The target was the bacterial bifunctional isochorismate lyase/aryl carrier protein, possibly a single domain of it.

Target sequence: MPIPAITPYPMPQDLDRPAGGPSWRPDPRRAALLIHDMQRFFTRALPAGSSPTTTLLTNIARVRDAAGRHGMPVFYSAQPGGATRADRGLLHDLWGPGMRAVPEDRDIDPALAPRAGDVVIRKTRWSAFHGTGLAARLAAAGRDQLIVCGVFAHLGCLFTAADAFTRDIAPFLVADAVADFTPDEHRAALAFAARRFAVTPVTDRLLAALDEG

Starting minibinder: MSEEDLEEVFEVLDEALKQMSDIDFRLLHIIEDFDPDEDGGVTLEYRFVDENGNEFSIVINLKEFGFTPEELRNYAIFAAAIDKFVKEYLKRKK

All structures and binding effects described here were predicted by computation, and none was measured.

In the first trial, the variant with L28E, I31L and D33A was predicted to behave as a compromised binder and was dropped. All three replacements lay in the binder's first strand. Leu28 had grazed the target's Pro114–Ala116 loop, while Ile31 and Asp33 had rested against the target's Arg122, Asp33 forming a salt bridge. The variant could not be placed reliably. Alanine cannot keep that bridge, which may have mattered, but its effect was not isolated.

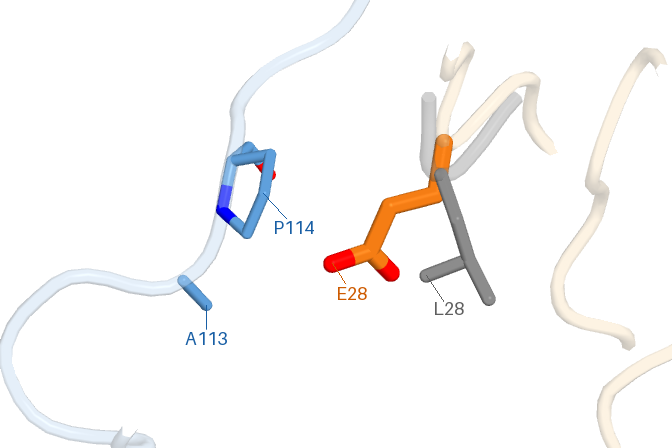
L28E overlaid on the earlier pose near Ala113 and Pro114, with the old side chain gray, the new one orange and target residues blue. The close-ups each come from a single predicted structure, whose polar contacts are dashed; a bond that most other predictions lack is treated as absent in the text.

The second trial set L13V and P36D against the best design so far, and the variant was predicted to bind much more tightly. Both were carried forward. Position 13, in the binder's first helix, had no lasting target contact before or after. The loop residue Pro36 had none either, and Asp36 came near the target's Asp87, a normally unfavorable pairing of like charges. The contacts did not explain the gain.

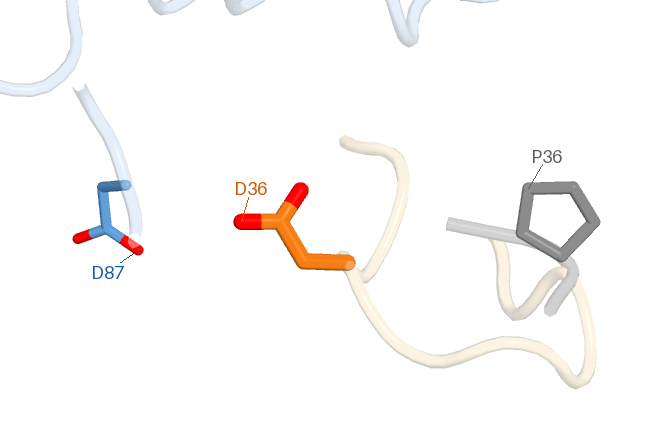
P36D near the target's Asp87, with the old binder overlaid on the new pose.

For the third trial, I31V with K87M, the computed verdict was an improved binder, and both were kept. The binder's Val31 lay against the target's Arg122 as Ile31 had, and its Met87, in the second helix, brushed the target's Gly117 as Lys87 had. Valine suits a strand and methionine removes a charge from the interface rim, but the contacts gave no clear reason for the improvement.

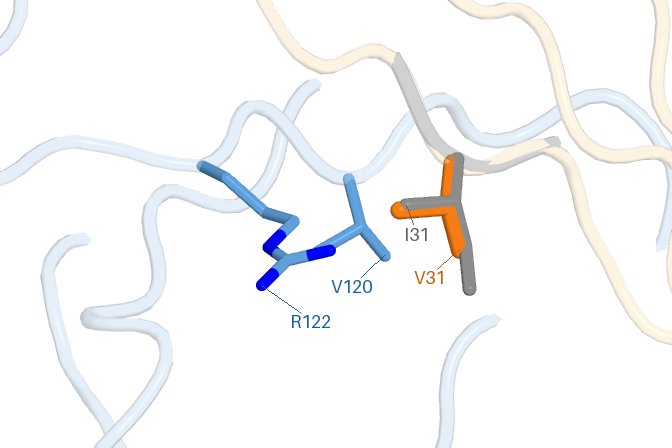
I31V beside the target's Val120 and Arg122.

Against the target, the fourth trial's E32L and F34A made for a much worse predicted binder, and neither was kept. The binder's Leu32 retained the backbone hydrogen bonds to the target's Val120 and Arg122, but traded Glu32's salt bridge with Arg137 for packing against Ile121, Gly133 and Arg137. Ala34 scarcely reached the target's Gly131, Thr132 and Gly133, which the Phe34 ring had covered. Strand pairing alone was apparently insufficient without the charge pair, the ring or both.

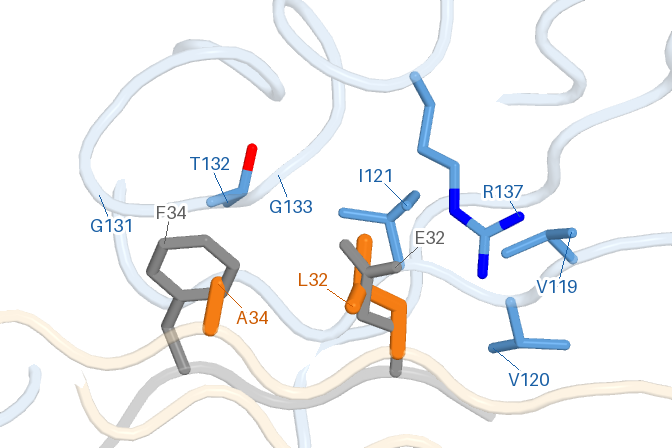
E32L and F34A with the target's Val119–Ile121, Gly131–Gly133 and Arg137.

The outcome of S21F and D83E, in the fifth trial, was a large predicted loss of binding, and both were discarded. The binder's Ser21 sat in a loop without stable target contact, whereas Asp83 reached from the second helix to form another salt bridge with the target's Arg137. No dependable complex emerged. The longer glutamate may have misplaced the charge, or Phe21 may have disturbed the binder itself.

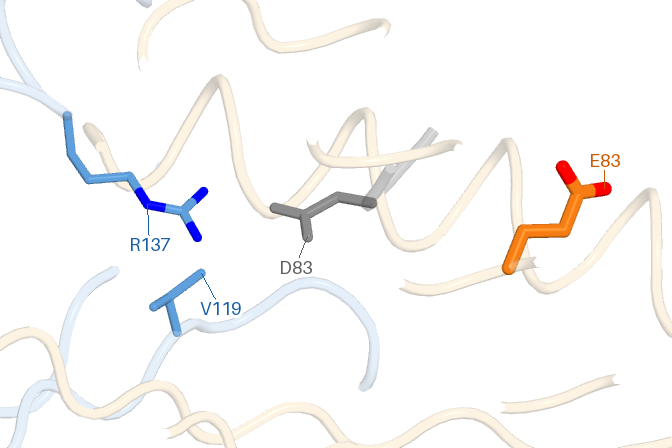
D83E overlaid on the earlier pose near the target's Val119 and Arg137.

The sixth trial's variant, with D5L, F56K and A79L, behaved in the prediction as a severely compromised binder and was set aside. Binder positions 5 and 56 stayed clear of the target, and Leu79 only skimmed the target's Ala136 and Arg137, adding little over alanine. Among other shifts, the binder's Tyr75 lost its hold on the target's Gly133, and its Asp37 approached the like-charged target Asp87. Lysine in place of Phe56, in the third strand, may also have unsettled the fold.

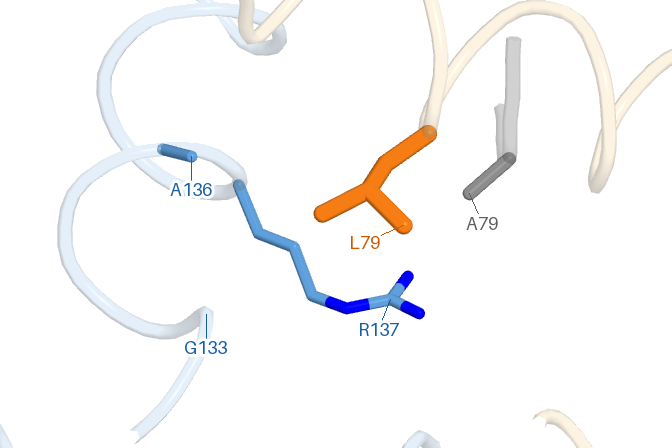
A79L beside the target's Gly133, Ala136 and Arg137.

The seventh trial compared I30L and E32L with the best design so far: the variant was expected to bind far more weakly and was not retained. The binder's Ile30 had made backbone hydrogen bonds to the target's Asp118 and Val120 while resting on Val119. With it replaced and Glu32's charge gone, the binding position became uncertain. Leu32 had still allowed a defined complex in the fourth trial, which cast suspicion on Leu30.

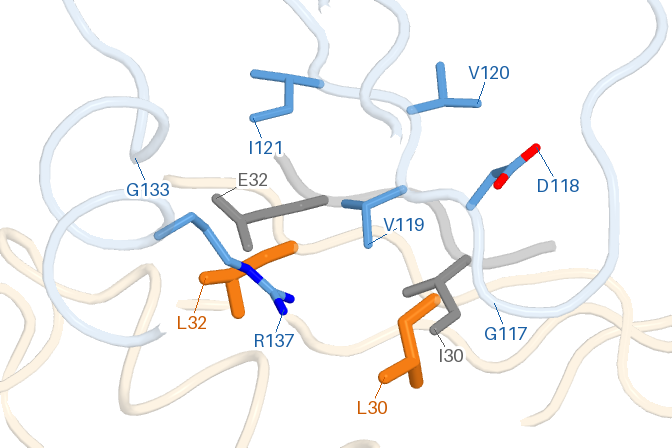
E32L and I30L overlaid on the earlier pose near the target's Gly117–Ile121, Gly133 and Arg137.

For A76G with E88D, the eighth trial, the predicted verdict was an equivalent binder, so the best design so far stood. In the binder's second helix, Ala76 had pressed against the target's Ala136, whereas Gly76 lightly met Ala136, Arg137 and Ala140. Position 88 remained out of contact. The binder's Glu32 gained a hydrogen bond to the target's Gly133 backbone as Tyr75 lost one. The methyl group at 76 seemed dispensable.

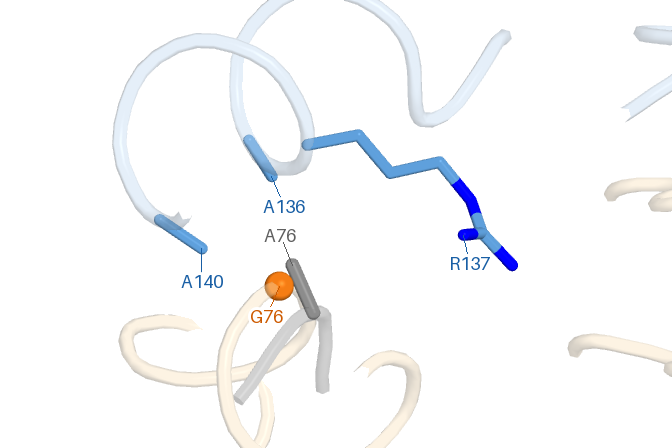
A76G facing the target's Ala136, Arg137 and Ala140.

In the ninth trial, I30L, E32L and F34A made for a far poorer binder in the model and were dropped. This variant differed from the fourth trial's only by I30L, yet it no longer had a credible placement. In that background, at least, position 30 distinguished between isomers, perhaps because isoleucine's branching near the backbone favors a strand and fits the target's Val119.

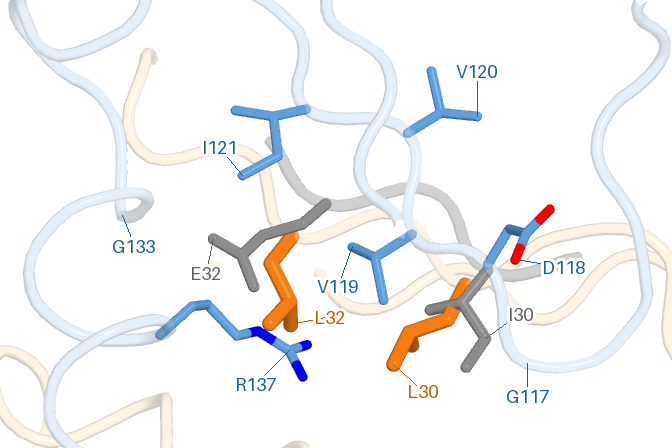
E32L and I30L superimposed on the earlier pose beside the target's Gly117–Ile121, Gly133 and Arg137.

The computed outcome of the tenth trial, I30T, L44F and Y75L, was a steep loss of binding, and none was kept. The binder's Leu44, in the second strand, had just reached the target's Arg137. Its Tyr75 had hydrogen-bonded to the target's Gly133 backbone and lain against Gly133 and Ala136. The new arrangement was unresolved. Leu75 lacks the hydroxyl, Phe44 adds bulk and Thr30 puts a polar group against Val119, so any could have contributed.

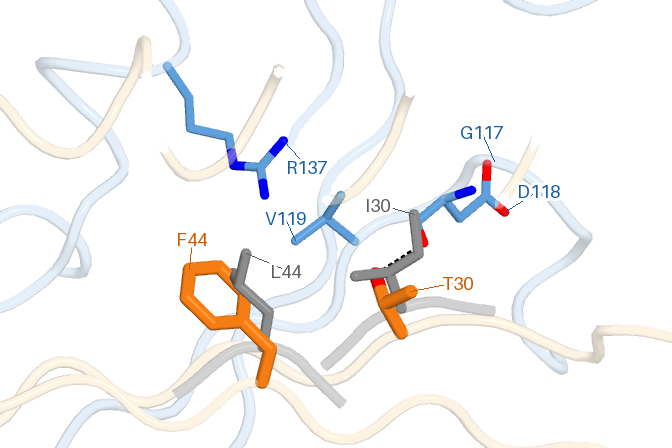
I30T and L44F with the target's Gly117–Val119 and Arg137.

With E32P, D33E and E64D, the eleventh trial's variant was modelled as a badly compromised binder and was discarded. It had no trustworthy placement. Proline at binder position 32 can neither donate a backbone hydrogen bond to the target strand nor pair with Arg137, making it the likeliest cause. However, Glu33 also lengthened the partner of the target's Arg122, while loop position 64 had been out of contact.

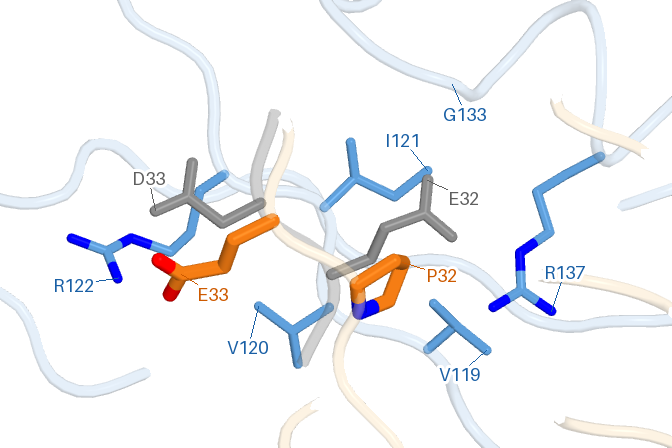
E32P and D33E overlaid on the earlier pose near the target's Val119–Arg122, Gly133 and Arg137.

The twelfth trial put I30L and E32R against the best design so far, and predicted binding was much weaker. Neither was carried forward, and the complex was poorly defined. The binder's Arg32 would put a positive charge where glutamate had paired with the target's Arg137. Repulsion was plausible, but could not be separated from the already suspect Leu30.

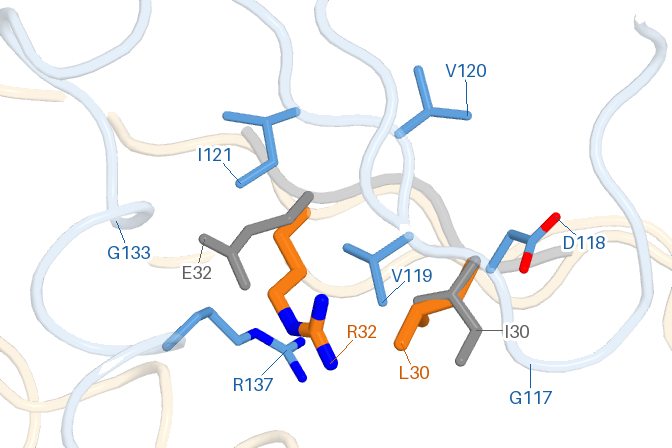
E32R and I30L overlaid on the earlier pose near the target's Gly117–Ile121, Gly133 and Arg137.

On I30V, F34Q and A76G, the thirteenth trial, the computed verdict was a heavily impaired binder, which was dropped. No settled binding position was found. Since Gly76 had been tolerated earlier, the strand replacements were likelier causes. The binder's Val30 kept the branching but offered the target's Val119 less surface, and Gln34 substituted a flexible polar chain for the ring over Gly131–Gly133.

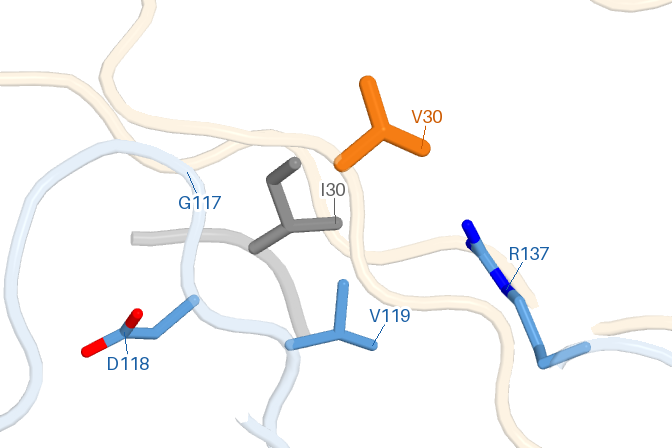
I30V overlaid on the earlier pose near the target's Gly117–Val119 and Arg137.

In the fourteenth trial, A76G, I77E and A80L made for a better predicted binder, and all three were carried forward. In the binder's second helix, Ala80 had only grazed the target's Arg137, whereas Leu80 settled against Ala140 and Ala141. Gly76 and Glu77 touched the target helix lightly. The binder's Tyr75 left Ala136 and switched its hydrogen bond from Gly133 to Arg137, while Glu32 picked up Gly133. Leucine covering two small hydrophobic residues was the most plausible source of the gain, though it was not tested alone.

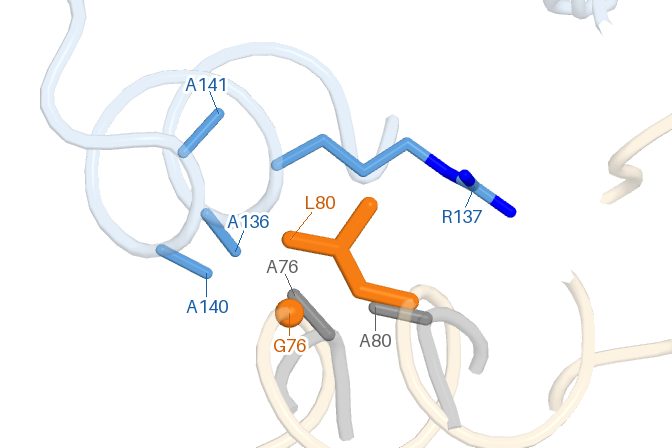
A76G and A80L facing the target's Ala136, Arg137, Ala140 and Ala141.

The predicted outcome of the fifteenth trial, F34Y and V49E, was no real change in binding, and neither was adopted. The binder's Tyr34 still covered the target's Gly131 and Thr132, though no longer Gly133, and position 49 in the second strand stayed out of contact. The binder's Tyr75 returned its hydrogen bond to Gly133 as Glu32 released it. Either aromatic ring appeared adequate at 34.

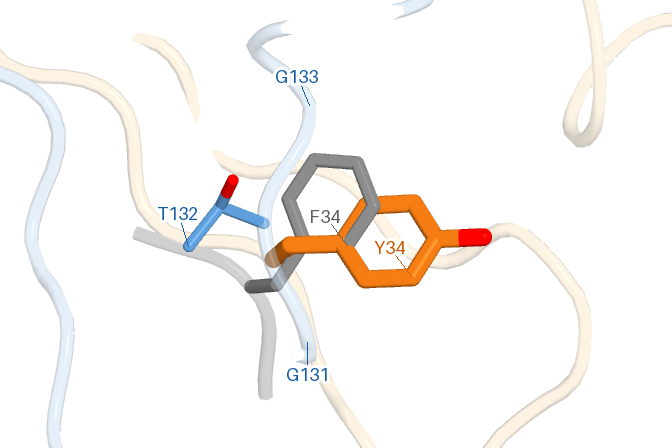
F34Y beside the target's Gly131, Thr132 and Gly133.

The sixteenth trial's variant, with L28K and V31P, was predicted to behave as a greatly compromised binder and was not kept. The binder's Leu28 had made a backbone hydrogen bond to the target's Ala116, and Val31 had leaned on Arg122. The variant could not be positioned with any certainty. Proline probably distorted the pairing strand, although Lys28 may have contributed.

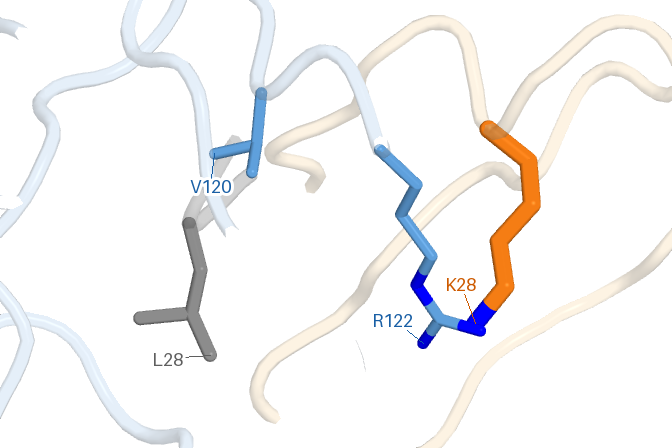
L28K overlaid on the earlier pose, with the target's Val120 and Arg122.

The best design overall came from the fourteenth trial and carried L13V, I31V, P36D, A76G, I77E, A80L and K87M. It had a confidently modelled interface and was predicted to bind far better than the starting design.

Final sequence: MSEEDLEEVFEVVDEALKQMSDIDFRLLHIVEDFDDDEDGGVTLEYRFVDENGNEFSIVINLKEFGFTPEELRNYGEFALAIDKFVMEYLKRKK

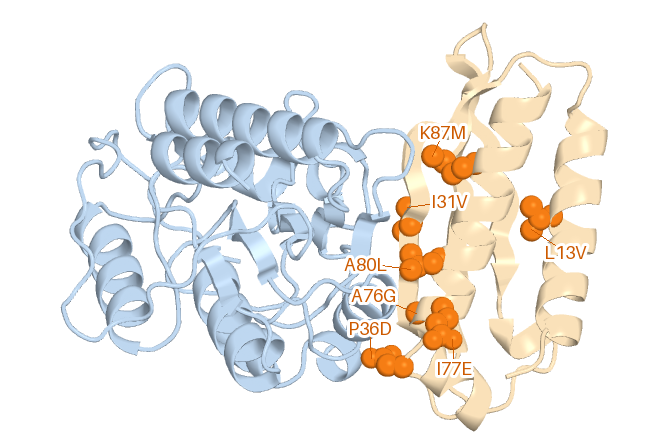
The final complex, with the target pale blue, the binder pale orange and side chains differing from the start as orange spheres.

The predictions favored a binder whose first strand paired with the target's backbone, through position 28 to Ala116, 30 to Asp118 and Val120, and 32 to Val120 and Arg122. They favored isoleucine at 30 against the target's Val119, valine at 31 and aspartate at 33 beside Arg122, and an aromatic ring at 34 over the Gly131 loop. The target's Arg137 was best served by the binder's Glu32 and Asp83, with Tyr75 hydrogen-bonding nearby and the hydrophobic Leu80 covering the target's Ala140 and Ala141.

The predictions argued against proline within the pairing strand, leucine, valine or threonine at 30, loss of the charge at 32, loss of the ring at 34 and a longer acid at 83. Every trial combined replacements, so these preferences remained inferences, and the large predicted gain from L13V with P36D went unexplained.